User: How can a nanobody grip a site that combines oily side chains, charged groups and strand backbone able to form hydrogen bonds? The target is a DUF5678 domain-containing protein from Cyanobacteriota, possibly one domain of it.

Target sequence: MSKLMTFEEMKQLYPGEWLLIAYKNLDEQMQVIDGEVLAHSADQSDIYEVLSSIPEQPLAIEYVGKFTLVKSISRTC

Starting nanobody: QVQLVESGGGLVQAGGSLRLSCAASGFTVSTSLMAWFRRAPGKEREFVAAIVGSDGRTFYTDSVKGRFTISRDHAKNTVSLQMNSLRPEDTAVYYCAAGLEPRPGSYVLAYWGQGTRVTVSA

Backbone model:
Amino acid sequence: MSKLMTFEEMKQLYPGEWLLIAYKNLDEQMQVIDGEVLAHSADQSDIYEVLSSIPEQPLAIEYVGKFTLVKSISRTC
Amino acid sequence: QVQLVESGGGLVQAGGSLRLSCAASGFTVSTSLMAWFRRAPGKEREFVAAIVGSDGRTFYTDSVKGRFTISRDHAKNTVSLQMNSLRPEDTAVYYCAAGLEPRPGSYVLAYWGQGTRVTVSA
Repeated sequence: MSKLMTFEEMKQLYPGEWLLIAYKNLDEQMQVIDGEVLAHSADQSDIYEVLSSIPEQPLAIEYVGKFTLVKSISRTC
Repeated sequence: QVQLVESGGGLVQAGGSLRLSCAASGFTVSTSLMAWFRRAPGKEREFVAAIVGSDGRTFYTDSVKGRFTISRDHAKNTVSLQMNSLRPEDTAVYYCAAGLEPRPGSYVLAYWGQGTRVTVSA
């Protein structure tokens, strides 16, 4: 069962993948604040194949870069 | 202000062709996700075809592969759908949709045209 996630949570869960999101809220710059992840894949084409079977709803397609997972924390040693 | 205006719909016999056009204003087609969706009578709107941002990759739903071609014209800021070998099941209102790219790989399908009606008679 899918559930509502913030885009920040999505970035933590799906690094390096394309997401198909049923978005709930957008910010003033039309960027996704939160929604339900309907599909995810490292291969963008898989997202468009899923689109063919998705019920009508507000949708976004987002790539989550791998670098969003990593940084700020680890230093050498 | 973002606007999308579809044209080119009409009545055509099975086996015929139509070319739909979508004129965009308020943003640049060649850097956006542009897509066609359609809604047949009594059904939900479904995906037909997309052309993605600056890399120009295209994607199609299985039922139209080999028959429909999505393309864009940078100079006219339009996206088109060439529909060949039309069948009665292609009868629908066709909608142009746009996802602007505020950053690479981010496409929110927030902008939609009013639709253009295509009827394919047996």

Advisor: It has to cover nonpolar surface while finding partners for the polar groups it takes out of water. All structures and binding effects here are computed, not measured. Numbering is sequential along each chain, with no antibody scheme.

User: The first step is F to K at position 59, in the binder's CDR2. F59 rests against the target's Q44, S45 and Y48. How does the variant rank against the start?

Advisor: Far below it in predicted binding, and no reliable bound arrangement emerges. A charged, flexible lysine probably cannot replace a flat ring on this helix.

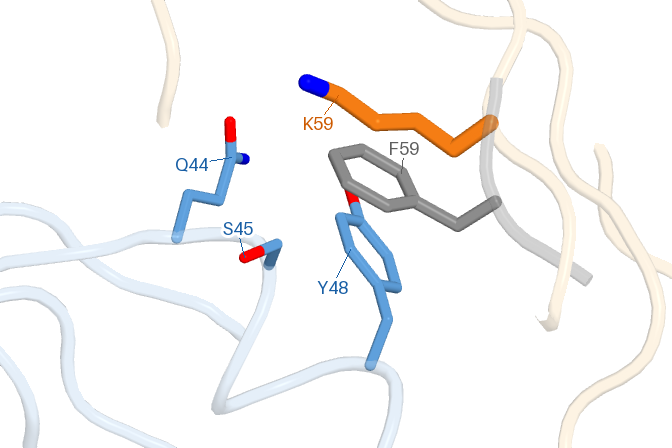
F to K at position 59 near target Q44, S45 and Y48, with the old side chain gray, the new one orange and target residues blue. These views use one predicted model apiece and draw its polar contacts as dashes; the text counts only contacts that most of the models share.

User: Binder R103, in CDR3, touches target F7 and forms a salt bridge with E62. Before I order R to Y at position 103, does it hurt binding?

Advisor: No, it is predicted to be essentially neutral, and R103 stays. Tyrosine lies against target Q31 and hydrogen-bonds to E62, which may compensate for the lost contacts.

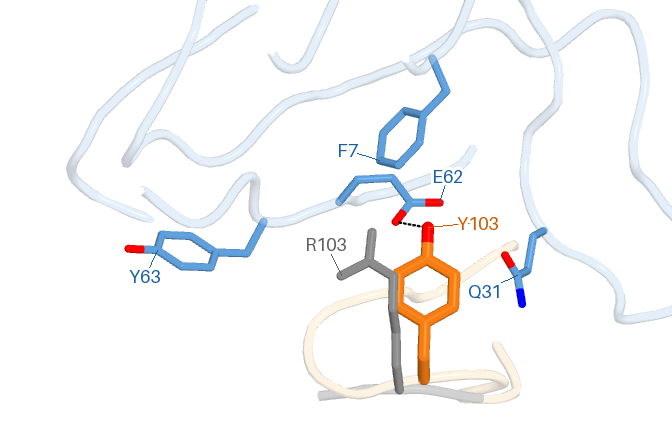
R to Y at position 103, with target F7, Q31, E62 and Y63.

User: Take R to S at position 57, G to N at 105 and L to I at 109 together. In CDR2, R57 only grazes target Q44 and S45; in CDR3, G105 and L109 pair backbones with target Y63 and L59. Does this weaken binding?

Advisor: No, it strengthens predicted binding, giving the best design so far. Both backbone bonds persist, and N105 adds contact with target W18 and Y63. S57 has no stable partner, and binder V108 loses touch with target A60. The added packing may help, but no single mutation can be credited.

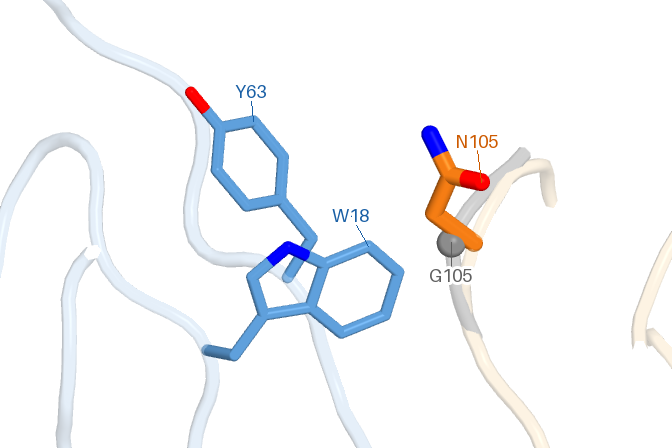
G to N at position 105, with target W18 and Y63.

User: Where does T to D at position 31 rank against that design? This CDR1 threonine has no lasting target contact.

Advisor: Level with it in the predictions, so T31 stays. Aspartate finds no partner either, which probably explains the indifference.

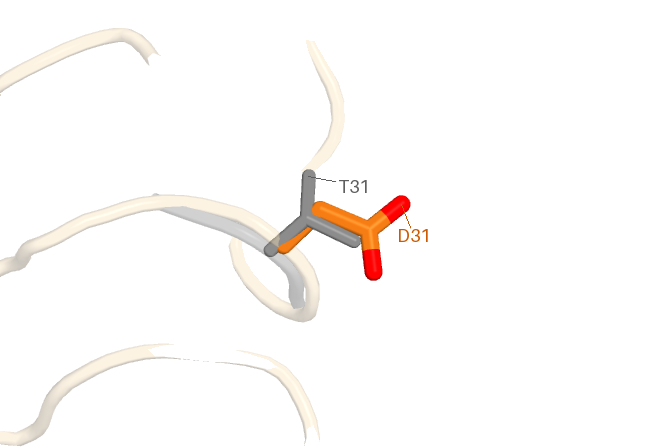
T to D at position 31, with no target residue near enough to draw.

User: Binder I109 pairs with the backbone of target L59. If I order I to R at position 109, does binding suffer?

Advisor: Yes, predicted binding suffers greatly, and the complex cannot be modelled confidently. Leucine and isoleucine both support the pairing, so a long, charged side chain probably fits poorly beside this nonpolar stretch of strand.

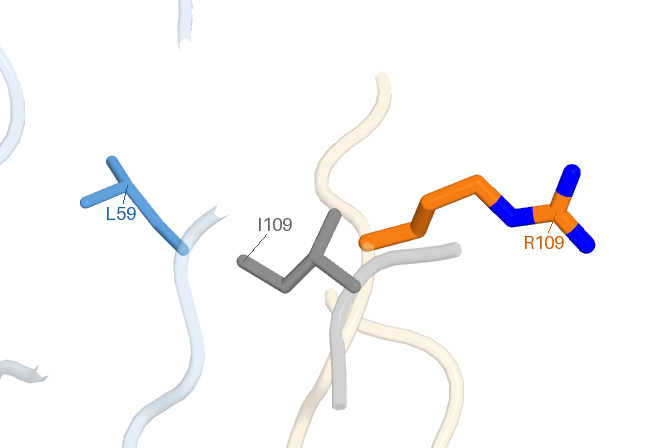
I to R at position 109, with target L59.

User: Does N to D at position 105 weaken binding? N105 touches target W18 and Y63 and bonds to the Y63 backbone.

Advisor: No, predicted binding looks unaffected, and N105 is kept. Aspartate makes the same contacts, suggesting that the shared shape matters more than the added charge.

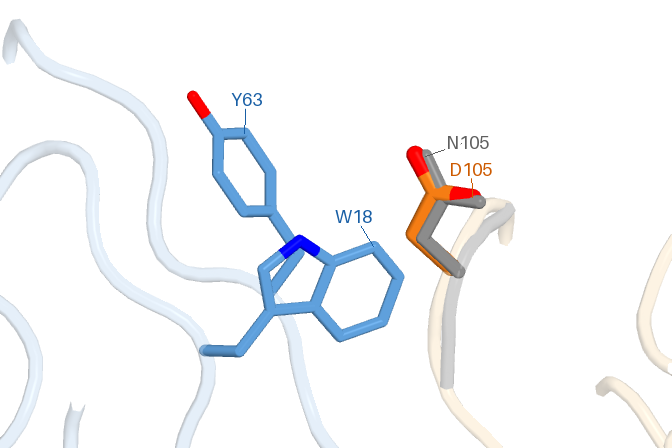
N to D at position 105, with target W18 and Y63.

User: Binder V108, in CDR3, nestles against target Y23 and L26. How does V to W at position 108 rank?

Advisor: Far below the best design so far, by prediction. No dependable binding geometry appears, plausibly because the indole is too bulky for the space valine occupies.

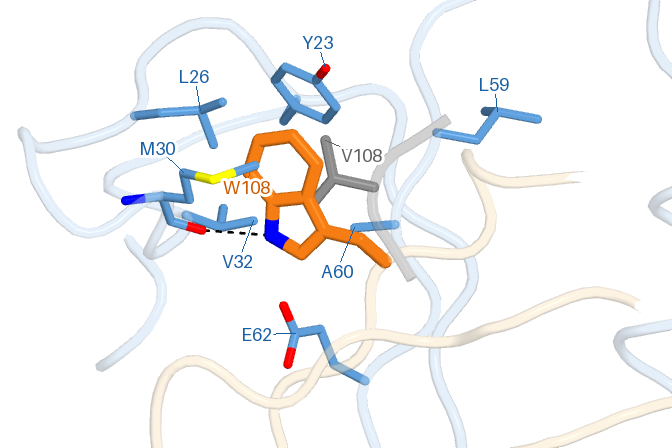
V to W at position 108, with target residues including Y23, L26 and M30.

User: Binder R103 now touches target F7, hydrogen-bonds to Q31 and pairs with the charge of E62. Before I order R to N at position 103, does it hurt?

Advisor: Yes, binding is expected to suffer. Asparagine keeps only the bond to target Q31. Since tyrosine reaches E62 and is tolerated, losing that acid is the likelier cost.

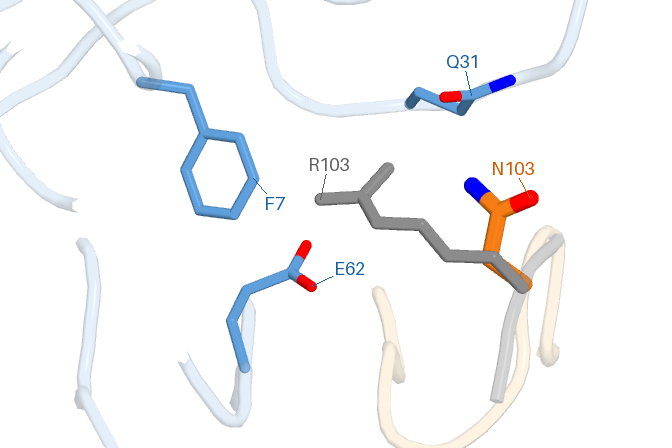
R to N at position 103, with target F7, Q31 and E62.

User: Does E to P at position 101 weaken binding? This CDR3 glutamate makes no persistent target contact.

Advisor: No, it strengthens modelled binding and joins the best design so far. Proline has no stable partner either, so contacts do not explain the gain. It might stiffen the loop favorably or remove an unhelpful charge.

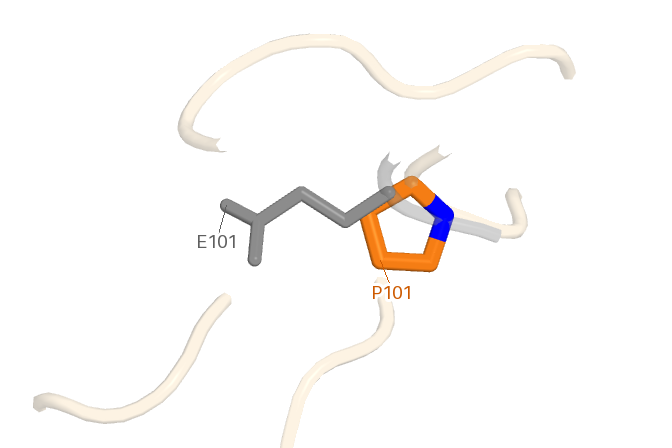
E to P at position 101, with no target residue near enough to draw.

User: This step combines N to L at position 105, S to T at 106 and Y to R at 107. Binder N105 and Y107 touch target W18 and pair backbones with Y63 and I61 respectively, while S106 hydrogen-bonds to target E62. Where does it rank?

Advisor: Far below the best design so far in predicted binding. The hydrogen bonds survive, and binder L105, T106 and R103 gain packing against target Y63, E62 and Q31 respectively. However, neither L105 nor R107 covers target W18. Exposing that ring may be costly, though the mutations cannot be judged separately.

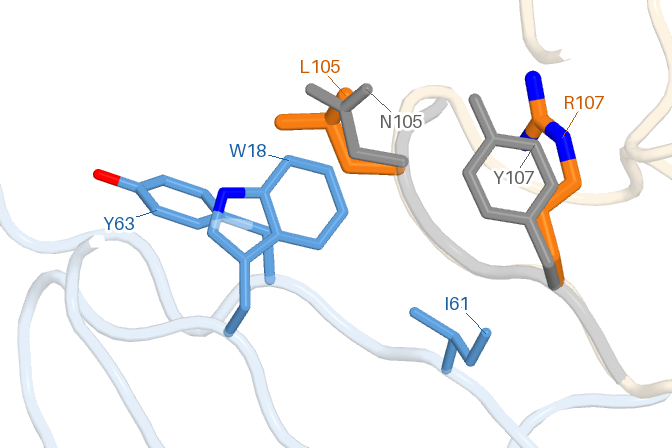
N to L at position 105 and Y to R at 107, with target W18, I61 and Y63.

User: Binder F59 still spans target Q44, S45 and Y48. Before F to V at position 59 goes on my order sheet, does it hurt?

Advisor: Yes, predicted binding drops sharply. Valine reaches only target Y48. Together with the lysine result, this suggests that the helix needs a broad nonpolar face against it.

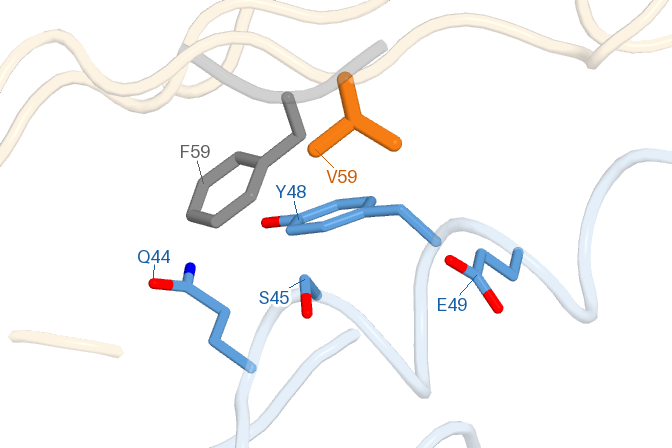
F to V at position 59, with target Q44, S45, Y48 and E49.

User: Does V to A at position 108 weaken binding? The valine sits against target Y23 and L26.

Advisor: No, computed binding strengthens, making this the best design so far. Alanine keeps both contacts. The binder's I109 backbone gains a hydrogen bond to target Y23, and binder E44 settles against target E56, although Y107 leaves target W18. A smaller side chain may let the loop seat more closely.

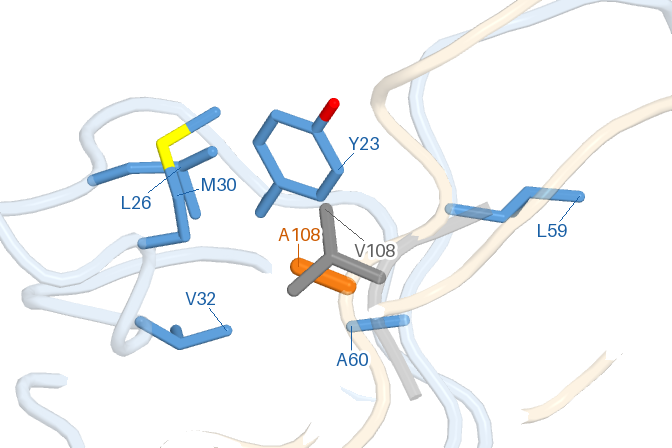
V to A at position 108, with target residues including Y23, L26 and L59.

User: Binder S106 hydrogen-bonds to target E62. How does S to K at position 106 rank?

Advisor: Below the best design so far, by prediction. Lysine lies along target F7 and E62 and bonds to the Y63 backbone. But binder R103 loses its F7 contact and E62 salt bridge, and E44 loses its packing against target E56. Lysine seems to compete with the arginine for the same patch.

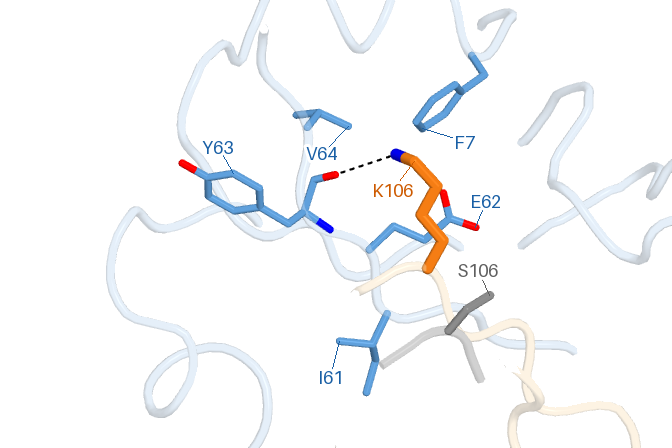
S to K at position 106, with target residues including F7, E62 and Y63.

User: Suppose I order V to Y at position 52, P to G at 102 and Y to E at 107. In CDR2, V52 touches target Y48; in CDR3, P102 touches target Q31 and Y107 pairs backbones with target I61. Does binding suffer?

Advisor: Yes, severely in the predictions. Y52 meets target W18 instead of Y48, and G102 only brushes target Q29 and Q31. E107 keeps the backbone bond, and binder R103 gains packing against Q31. Lost helix contact, a looser loop or the new charge could each contribute.

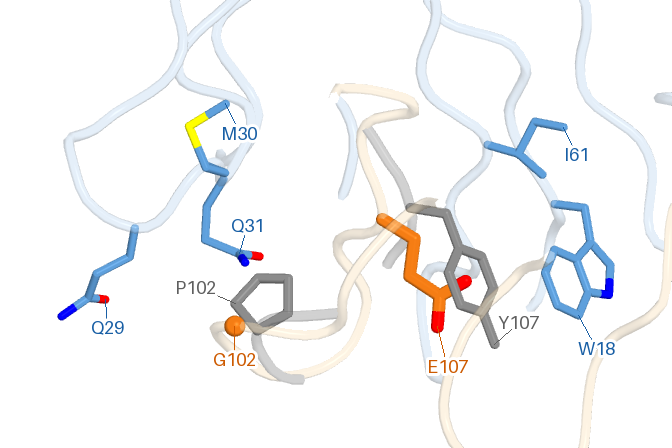
Y to E at position 107 and P to G at 102, with target residues including W18, Q31 and I61.

User: Does N to Y at position 105 weaken binding? N105 lies against target W18 and Y63 and bonds to the Y63 backbone.

Advisor: Yes, it is predicted to. Tyrosine keeps the same contacts, so they do not explain the loss. Its bulk may be harder to accommodate than asparagine or aspartate.

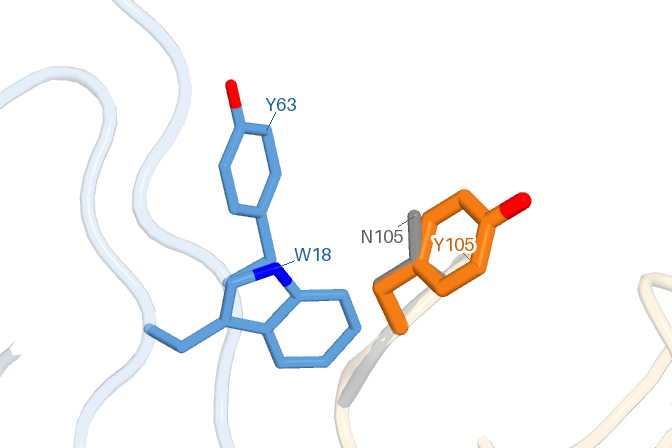
N to Y at position 105, with target W18 and Y63.

User: Binder A108 touches target Y23 and L26. Where does A to S at position 108 rank?

Advisor: Below the best design so far in predicted binding. Serine keeps target L26 and bonds to the M30 backbone, but loses Y23. That bond probably fails to repay the cost of putting a hydroxyl in nonpolar surroundings.

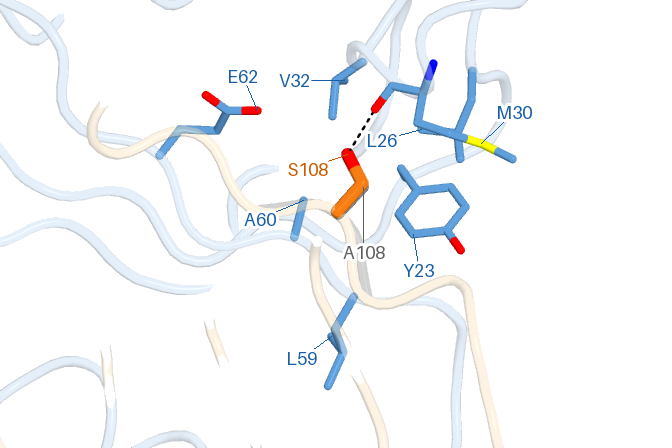
A to S at position 108, with target residues including Y23, L26 and M30.

User: Which design is best overall?

Advisor: The one carrying R to S at position 57, E to P at 101, G to N at 105, V to A at 108 and L to I at 109. Its predicted binding is far better than the start's, and its interface is modelled with confidence.

Final nanobody: QVQLVESGGGLVQAGGSLRLSCAASGFTVSTSLMAWFRRAPGKEREFVAAIVGSDGSTFYTDSVKGRFTISRDHAKNTVSLQMNSLRPEDTAVYYCAAGLPPRPNSYAIAYWGQGTRVTVSA

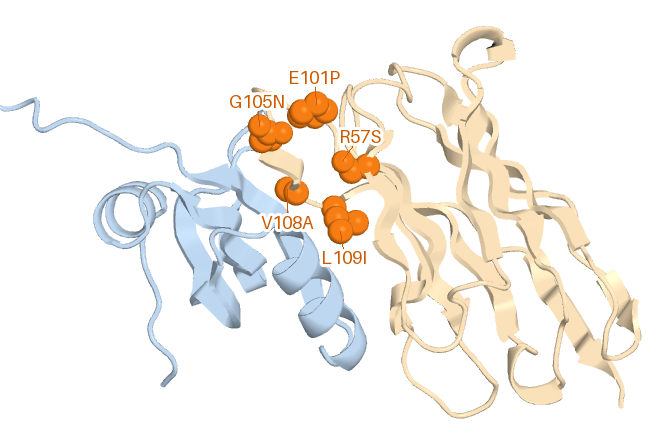
The final complex, with the target pale blue, the binder pale orange and side chains that differ from the start as orange spheres.

User: What does this target want from a binder?

Advisor: The predictions favor a CDR3 whose backbone at 105, 107 and 109 pairs with target Y63, I61 and L59. Along that loop, they prefer compact asparagine or aspartate at 105, serine over lysine at 106, a small nonpolar residue at 108 and an aliphatic one at 109. Binder position 103 does best reaching target E62, and proline helps at 101 without a stable contact.

On the target's helix, they favor an aromatic ring at binder position 59, which surrounds target Y48 together with binder L33, F47, A50 and V52. Framework R39 and R45 form salt bridges with target E56, though no mutation tests them.

The predictions argue against lysine or valine at binder position 59, arginine at 109, bulk or polarity at 108 and a large ring at 105. Keeping Y107 also looks prudent, although its replacements appear only alongside other mutations.